Side-chain recognition between a nanobody and a Ferrovum DNA repair methyltransferase

The target, methylated-DNA--[protein]-cysteine S-methyltransferase from an unclassified Ferrovum: MTNSIYFYITRLSPWGYMGVVCEGTTLLRIDVKSSLEELHLFLLSHYPLMEQSNILKTIADEVIHLIHNPTYVIHNAYRLEGTVFQQKVWHAILTIPVGSVKTYQVIAQEIRHTRAVRAVGTACGANPLPFIVPCHRVVGSSGKLGGFGLGIEFKRELLAKEGITYFL

The starting nanobody: QVQLVESGGGLVQPGGSLRLSCAASGFTIRDYIMYWVRQAPGKGPEWLSHMSGSGDDKKYTDSVKGRFTISRDNAKNTLYLQMNSLKPDDTAVYYCVALRISLDGPQYWGQGTQVTVSS

Computed backbone of the complex, before any changes:
Amino acid sequence: MTNSIYFYITRLSPWGYMGVVCEGTTLLRIDVKSSLEELHLFLLSHYPLMEQSNILKTIADEVIHLIHNPTYVIHNAYRLEGTVFQQKVWHAILTIPVGSVKTYQVIAQEIRHTRAVRAVGTACGANPLPFIVPCHRVVGSSGKLGGFGLGIEFKRELLAKEGITYFL
Amino acid sequence: QVQLVESGGGLVQPGGSLRLSCAASGFTIRDYIMYWVRQAPGKGPEWLSHMSGSGDDKKYTDSVKGRFTISRDNAKNTLYLQMNSLKPDDTAVYYCVALRISLDGPQYWGQGTQVTVSS
Repeated sequence: MTNSIYFYITRLSPWGYMGVVCEGTTLLRIDVKSSLEELHLFLLSHYPLMEQSNILKTIADEVIHLIHNPTYVIHNAYRLEGTVFQQKVWHAILTIPVGSVKTYQVIAQEIRHTRAVRAVGTACGANPLPFIVPCHRVVGSSGKLGGFGLGIEFKRELLAKEGITYFL
Repeated sequence: QVQLVESGGGLVQPGGSLRLSCAASGFTIRDYIMYWVRQAPGKGPEWLSHMSGSGDDKKYTDSVKGRFTISRDNAKNTLYLQMNSLKPDDTAVYYCVALRISLDGPQYWGQGTQVTVSS
């Protein structure tokens, strides 16, 4: 058992800066902000006792590799922390293969909460591990791309890397 | 070379006030998120408050909100914590921490100052 929370921040061109947060070396959060100060403050708001550690550089490099190579399977351990409902949503999203999308409604049906489509969208936005939990693969109905916590242009680019360009 | 030095601690009765200072040397606090952490005997460290580099964004933990005020004076290179309505539960060593707003973001800790609240 460890109570130590570590973070590491690196540049992620052209979108800004990426931060990773770990308990020990287990990934808990990934975030991207265009401002370095905004990213620091955002991570502190979730983990106020976090400490900078360069040991996490290798973990951040693996996440960057995944961002550029969506068929890559992350090797670093991670842990999803959230409500029972959030866990159901995120685990359903994990089953969406590269090159495929699902709608928020389909996700709601799959977790047997068919009427909770708005709540599924909220859970997608609360995803602590984007890229690993591929919430960019969840889209709106009627050809709409839907939102993305890291920005809609980033979502479009992630999908394009997977051969999904009809939302352009 | 790089140093944070806390001062202003001491013994105070419940309901009293103290003002902690944290003087920085070897770097300019303007580019740093500054924050206060305390550690009570036999307990882990507790984050209390932080302040952005601009000074516009301040946050407090619930147990000190309304009683403590974080501030900085960049010209004097000093961080402050005004502590009012002190309680015995506020007894701890108080640490000043600086986190550089940069990619390689060094983090510096002071040596701490003791605050004791007892009748």

The target site centers on a helical face bearing Leu36, Glu37, His40, Leu41, Leu44 and Ser45. It extends to strand residues Phe7, Ile9, Thr10 and Tyr17 and loop residues Pro48, Leu49, Met50 and Gln52. Numbering is sequential along each chain, without an antibody numbering scheme. All structures and binding effects here are computed, not measured, and may be mistaken.

Every replacement is in the nanobody, and each variant is built on and compared with the template, the best design so far.

The variant combining p.Ser54Tyr, p.Ile101Val and p.Leu103Val is predicted to bind far worse. In the template, CDR3 residue Ile101 rests on target Leu36 and Glu37, and Leu103 on target Ile9, Thr10 and Tyr17. Shortening both may loosen this nonpolar packing, but CDR2 also gains a bulky ring, and the variant has no reliable pose to inspect.

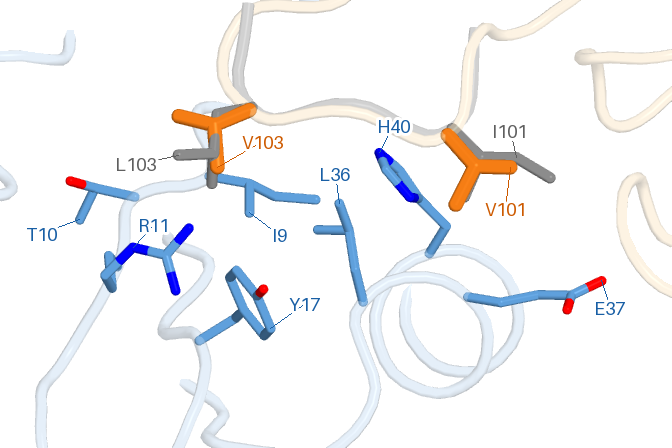
The p.Leu103Val and p.Ile101Val replacements near target Ile9, Tyr17, Leu36 and Glu37, with old side chains gray, new ones orange and target residues blue. These views use one predicted model apiece and draw its polar contacts as dashes; the text goes by what most predictions agree on, which may be fewer bonds.

In CDR2, p.Asp57Lys is predicted to be beneficial. The aspartate only grazes target Leu41, whereas the lysine forms a salt bridge with target Glu38. Exchanging a negative charge for a long, positive side chain plausibly suits this acidic part of the helix. This variant becomes the template.

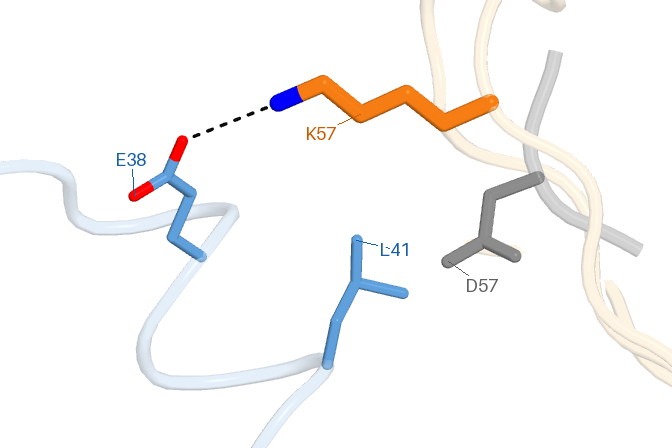
The p.Asp57Lys replacement with target Glu38 and Leu41.

Together, p.Ser52Asn, p.Asp104Ile and p.Gln107His are predicted to be strongly deleterious. The template's Ser52 and Asp104 make little contact, but its Gln107 hydrogen-bonds to the backbone of target Met50. A shorter, stiffer histidine might miss that bond, although without a dependable model the cause stays open.

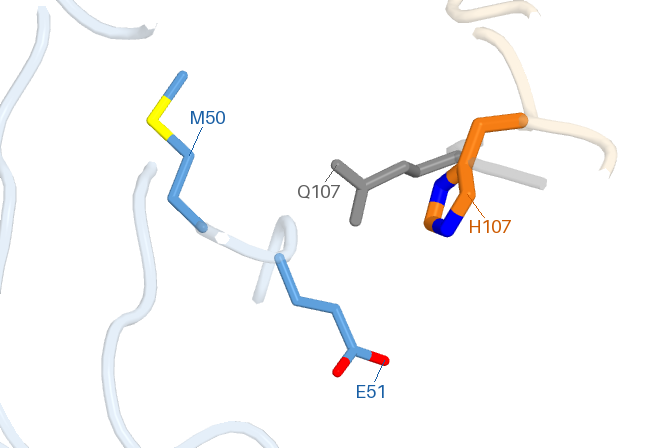
The p.Gln107His replacement beside target Met50 and Glu51.

With p.Ile33Val in CDR1, the nanobody is predicted to bind worse. Isoleucine spans target Glu37, His40 and Leu41, while valine keeps only Leu41. The missing methylene group apparently costs the reach needed to cover the helix face.

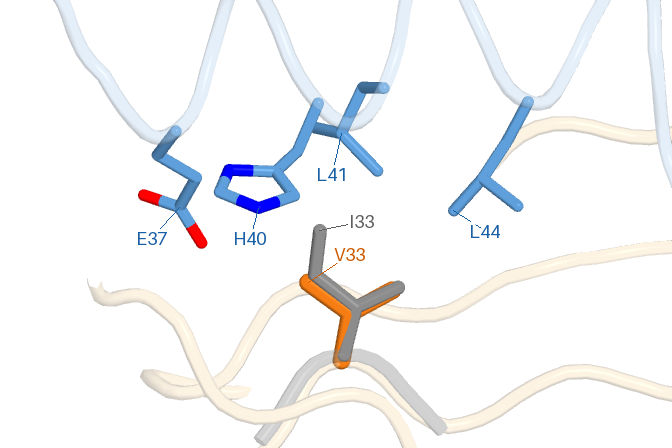
The p.Ile33Val replacement with target Glu37, His40, Leu41 and Leu44.

A variant carrying p.Ser54Arg, p.Leu99Thr and p.Ile101Lys is predicted to bind much worse. In the template, Leu99 lies against target His40 and Leu44, and Ile101 against target Leu36 and Glu37. No credible complex emerges, which suggests that adding positive charge near Glu37 cannot make up for surrendering two hydrophobic side chains.

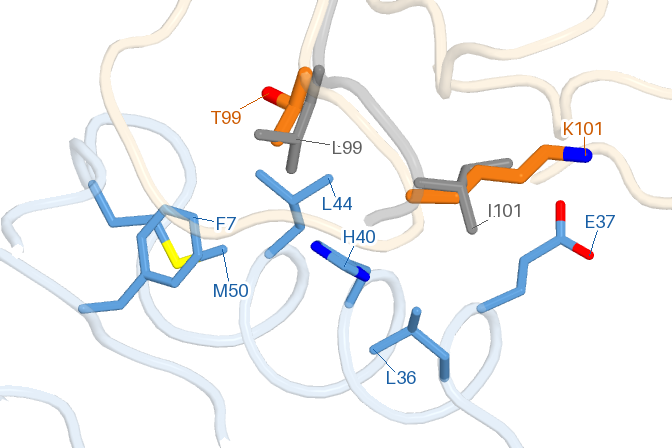
The p.Leu99Thr and p.Ile101Lys replacements, laid onto the template's pose, near target Leu36, Glu37, His40 and Leu44.

The combination of p.Ser52Thr, p.Arg100Leu and p.Leu103Thr is predicted to be deleterious. Thr52 gains packing against target Glu37 and Leu41, the Leu100 backbone bonds to target His40, and Thr103 still meets the target strands. However, the nanobody's Gly53 loses its backbone hydrogen bond to target Glu37. That loss, or a polar threonine facing target Ile9 and Tyr17, may outweigh the gains.

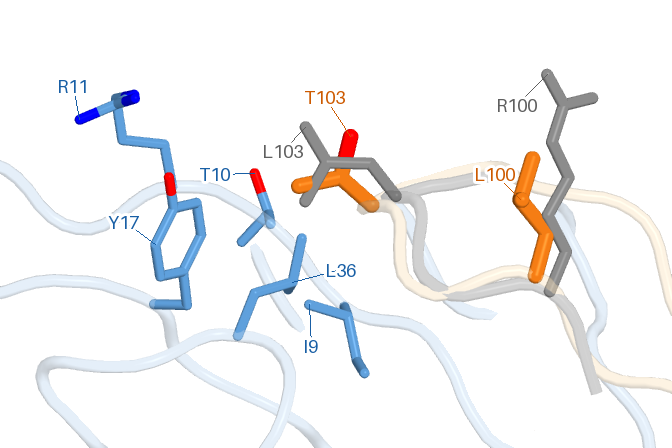
The p.Leu103Thr and p.Arg100Leu replacements near target Ile9, Thr10, Tyr17 and Leu36.

For p.Tyr35Asn with p.Ser52Tyr and p.Ser102Ala, the prediction is far worse binding. The template's Tyr35, in CDR1, covers target Leu44 and hydrogen-bonds to the backbone of target Pro48. Asparagine is probably too short to do both, and tyrosine may crowd position 52, but the variant cannot be placed reliably enough to tell.

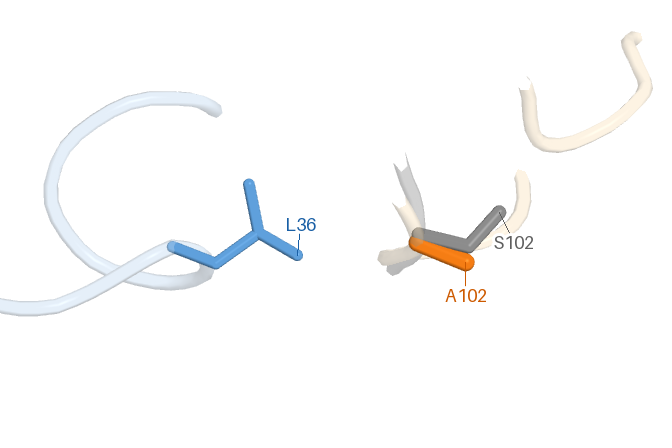
The p.Ser102Ala replacement beside target Leu36.

On its own, p.Ser52Gly is predicted to be neutral. Serine and glycine alike merely brush target Glu37, so the hydroxyl at this CDR2 position appears dispensable. The template keeps its serine.

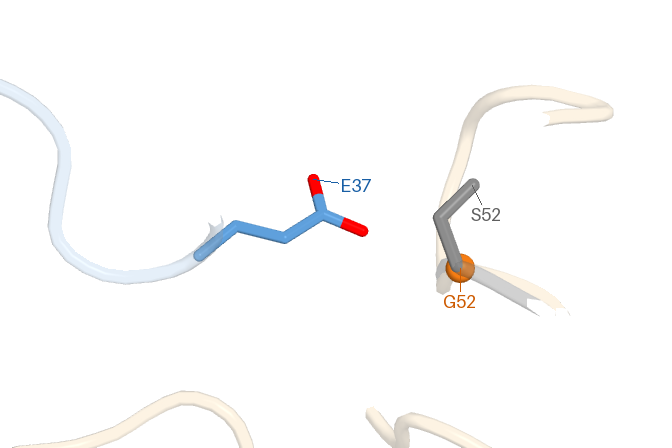
The p.Ser52Gly replacement beside target Glu37.

Combining p.Ile33Val, p.Tyr35Gln and p.Gln107Phe is predicted to be severely deleterious, and the binding mode becomes uncertain. Valine at position 33 is already unfavorable alone. Removing the Tyr35 ring from target Leu44, and the groups that bond to the backbones of target Pro48 and Met50, probably compounds the damage.

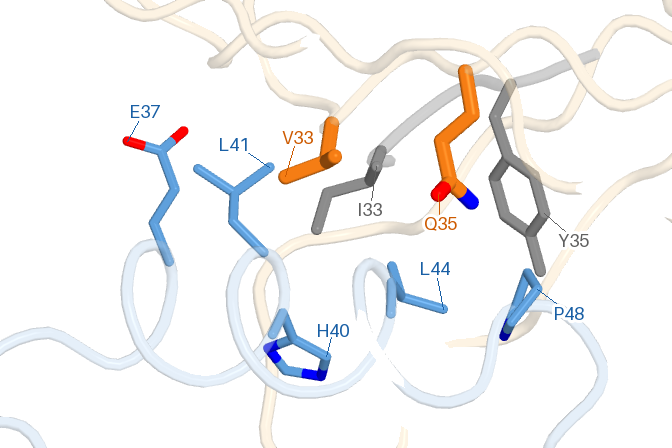
The p.Ile33Val and p.Tyr35Gln replacements with target His40, Leu41, Leu44 and Pro48.

The CDR3 replacement p.Arg100Thr is predicted to bind worse. Either residue has only glancing contact with target His40. In the framework, the nanobody's Val37 takes over from its Trp109 in touching target Leu49, hinting at a small shift in pose, but the local contacts do not explain the result.

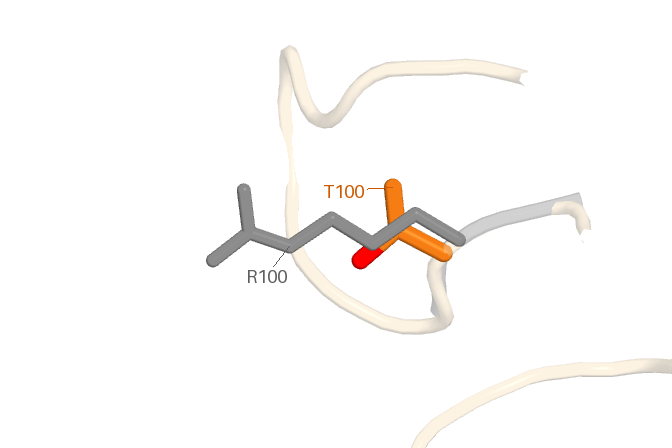
The p.Arg100Thr replacement, with no target residue close enough to be drawn.

The variant with p.Gly53Ala, p.Gly55Thr and p.Arg100Glu is predicted to bind better. Ala53 retains the backbone hydrogen bond to target Glu37, and its neighbor Ser54 now bonds to that glutamate through both backbone and side chain. Thr55 and Glu100 make little or no contact, while the nanobody's Ile33 and Leu99 lose their packing on target His40 and Leu44, respectively. Replacing two flexible glycines may settle CDR2 around the carboxylate, though no single replacement can be credited. All three pass into the template.

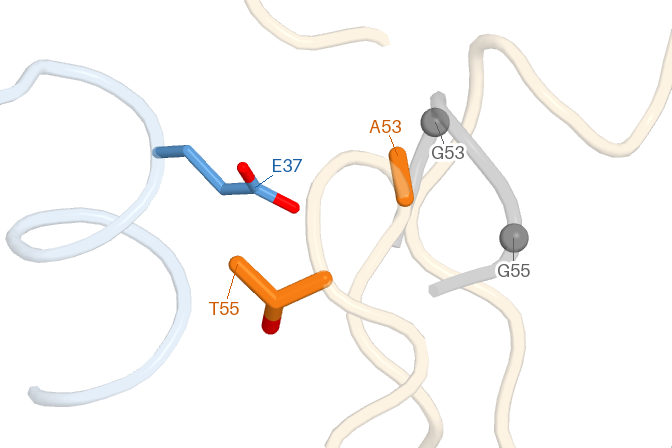
The p.Gly53Ala and p.Gly55Thr replacements near target Glu37.

Taken alone, p.Ile101Val is predicted to be strongly deleterious. Valine touches target Leu36 and Glu37 just as isoleucine does, so the identity of the partners does not account for the penalty. A reasonable inference is that this spot requires isoleucine's exact size and shape for a snug fit.

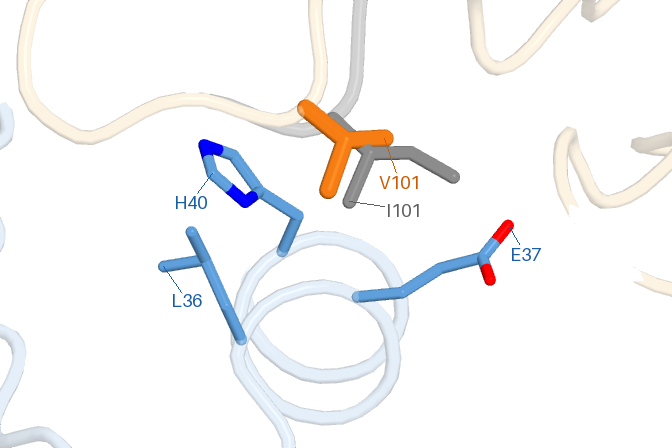
The p.Ile101Val replacement with target Leu36, Glu37 and His40.

Introducing p.Arg30Ser, p.Tyr32Arg and p.Gln107Arg is predicted to be beneficial. Neither CDR1 position holds a steady contact before or after. Gln107 by now only skims target Pro48 and Met50, whereas Arg107 lies against target Phe7, and the nanobody's Asp104 gains contact with target Gln52. Arginine's long chain and flat, cationic tip suit an aromatic ring, which may explain the gain, though its share is not isolated. The template adopts all three.

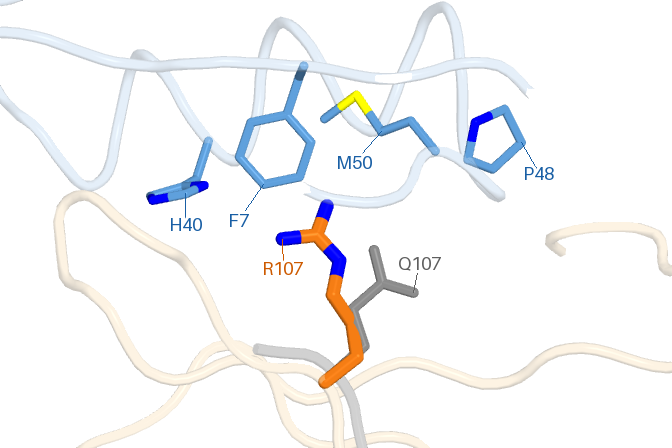
The p.Gln107Arg replacement with target Phe7, His40, Pro48 and Met50.

In CDR3, p.Ser102Trp is predicted to bind far worse. The backbone hydrogen bond to target His40 survives, but the adjacent Leu103 exchanges its contact with target Thr10 for one with target Leu36. The large indole makes no new packing of its own and may displace the loop.

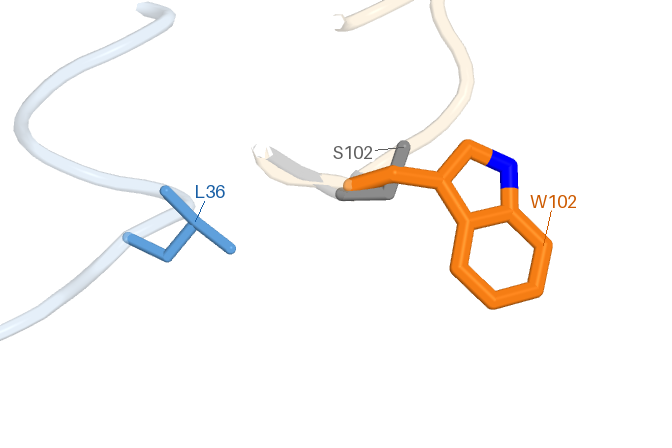
The p.Ser102Trp replacement beside target Leu36.

The set p.Ile33Leu, p.Ser52Asp and p.Ile101Leu is predicted to be highly deleterious. Leu33 preserves the contacts with target Glu37 and Leu41, but Leu101 loses target Leu36, and framework Trp47 loses target Pro48. Asp52 also brings a negative charge close to target Glu37. Repulsion and altered branching at position 101 are both plausible causes.

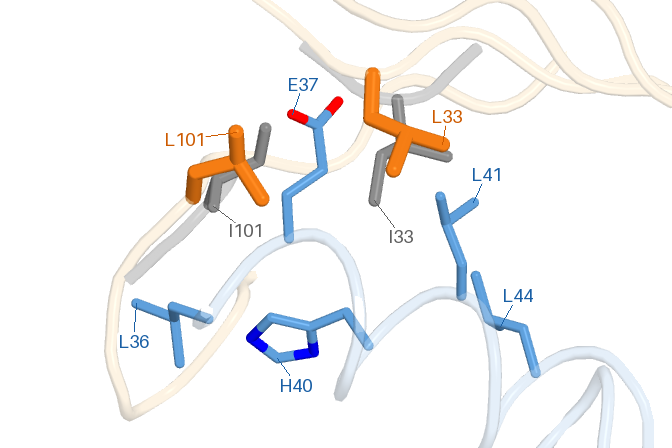
The p.Ile33Leu and p.Ile101Leu replacements with target Leu36, Glu37, His40 and Leu41.

With p.Ser52Ile, p.Ala53Gly and p.Ile101Pro, the nanobody is predicted to bind much worse and finds no well-defined position. Proline removes the isoleucine that covers target Leu36 and Glu37 and constrains the CDR3 backbone. Added bulk at position 52 and restored flexibility at 53 could also disturb the hydrogen bonds to target Glu37.

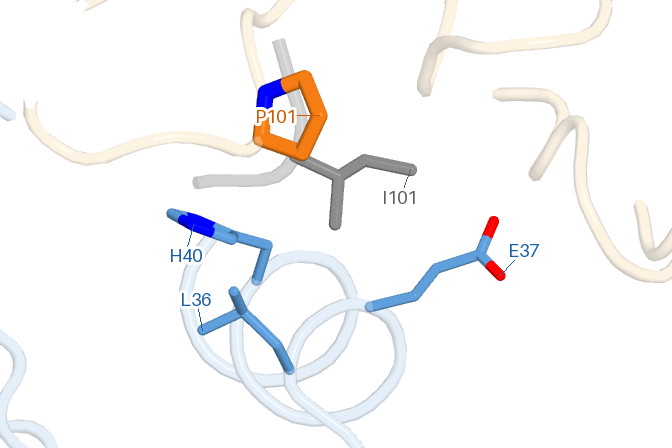
The p.Ile101Pro replacement, laid onto the template's pose, near target Leu36, Glu37 and His40.

The replacements p.Tyr35Gly, p.Asp104Gly and p.Arg107Thr are jointly predicted to be very deleterious. They remove or shorten the side chains that meet target Leu44, Gln52 and Phe7, respectively. No trustworthy pose remains, presumably because too much contact surface disappears at once.

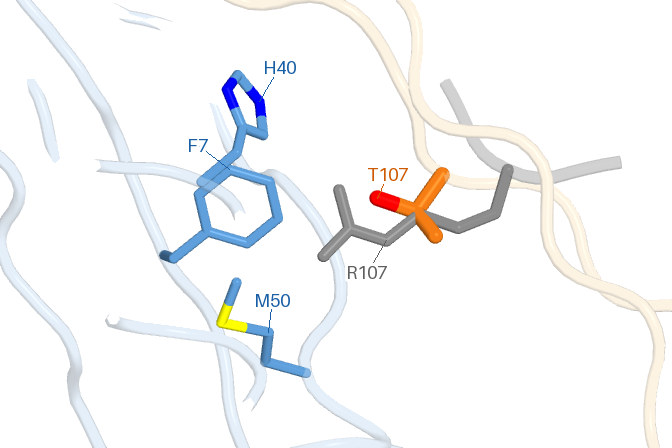
The p.Arg107Thr replacement with target Phe7, His40 and Met50.

The best design overall carries p.Arg30Ser, p.Tyr32Arg, p.Gly53Ala, p.Gly55Thr, p.Asp57Lys, p.Arg100Glu and p.Gln107Arg. It is predicted to bind far better than the starting nanobody, with a confidently modelled interface.

Its sequence: QVQLVESGGGLVQPGGSLRLSCAASGFTISDRIMYWVRQAPGKGPEWLSHMSASTDKKKYTDSVKGRFTISRDNAKNTLYLQMNSLKPDDTAVYYCVALEISLDGPRYWGQGTQVTVSS

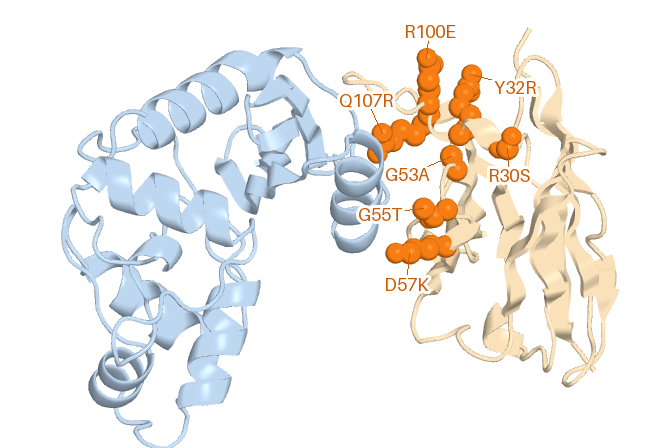
The final complex, with the target pale blue, the nanobody pale orange and the side chains that differ from the start as orange spheres.

Against this target, the predictions favor closely fitted hydrophobic side chains on the helix, most clearly Ile101 on target Leu36 and Glu37, and Ile33 on target Glu37 and Leu41. The nanobody's Tyr35, His50 and Leu99 cover the rest of that face, and its Leu103 meets the target strands. Framework residues Pro45, Trp47 and Trp109 rest on target Pro48 and Leu49.

The favored polar features are hydrogen bonds from Ala53 and Ser54 to target Glu37, and from the backbone of a small residue at position 102 to target His40. Lysine is preferred to aspartate at position 57, although its salt bridge to target Glu38 is not among the final modelled contacts. Arg107 against target Phe7 is supported as part of a combination.

The predictions argue against valine at positions 33 and 101, threonine at 100 and tryptophan at 102. On the weaker evidence of combined replacements, they also discourage any other departure from Ile101, the loss of Tyr35, and a bulky or acidic side chain at position 52, beside the target's Glu37.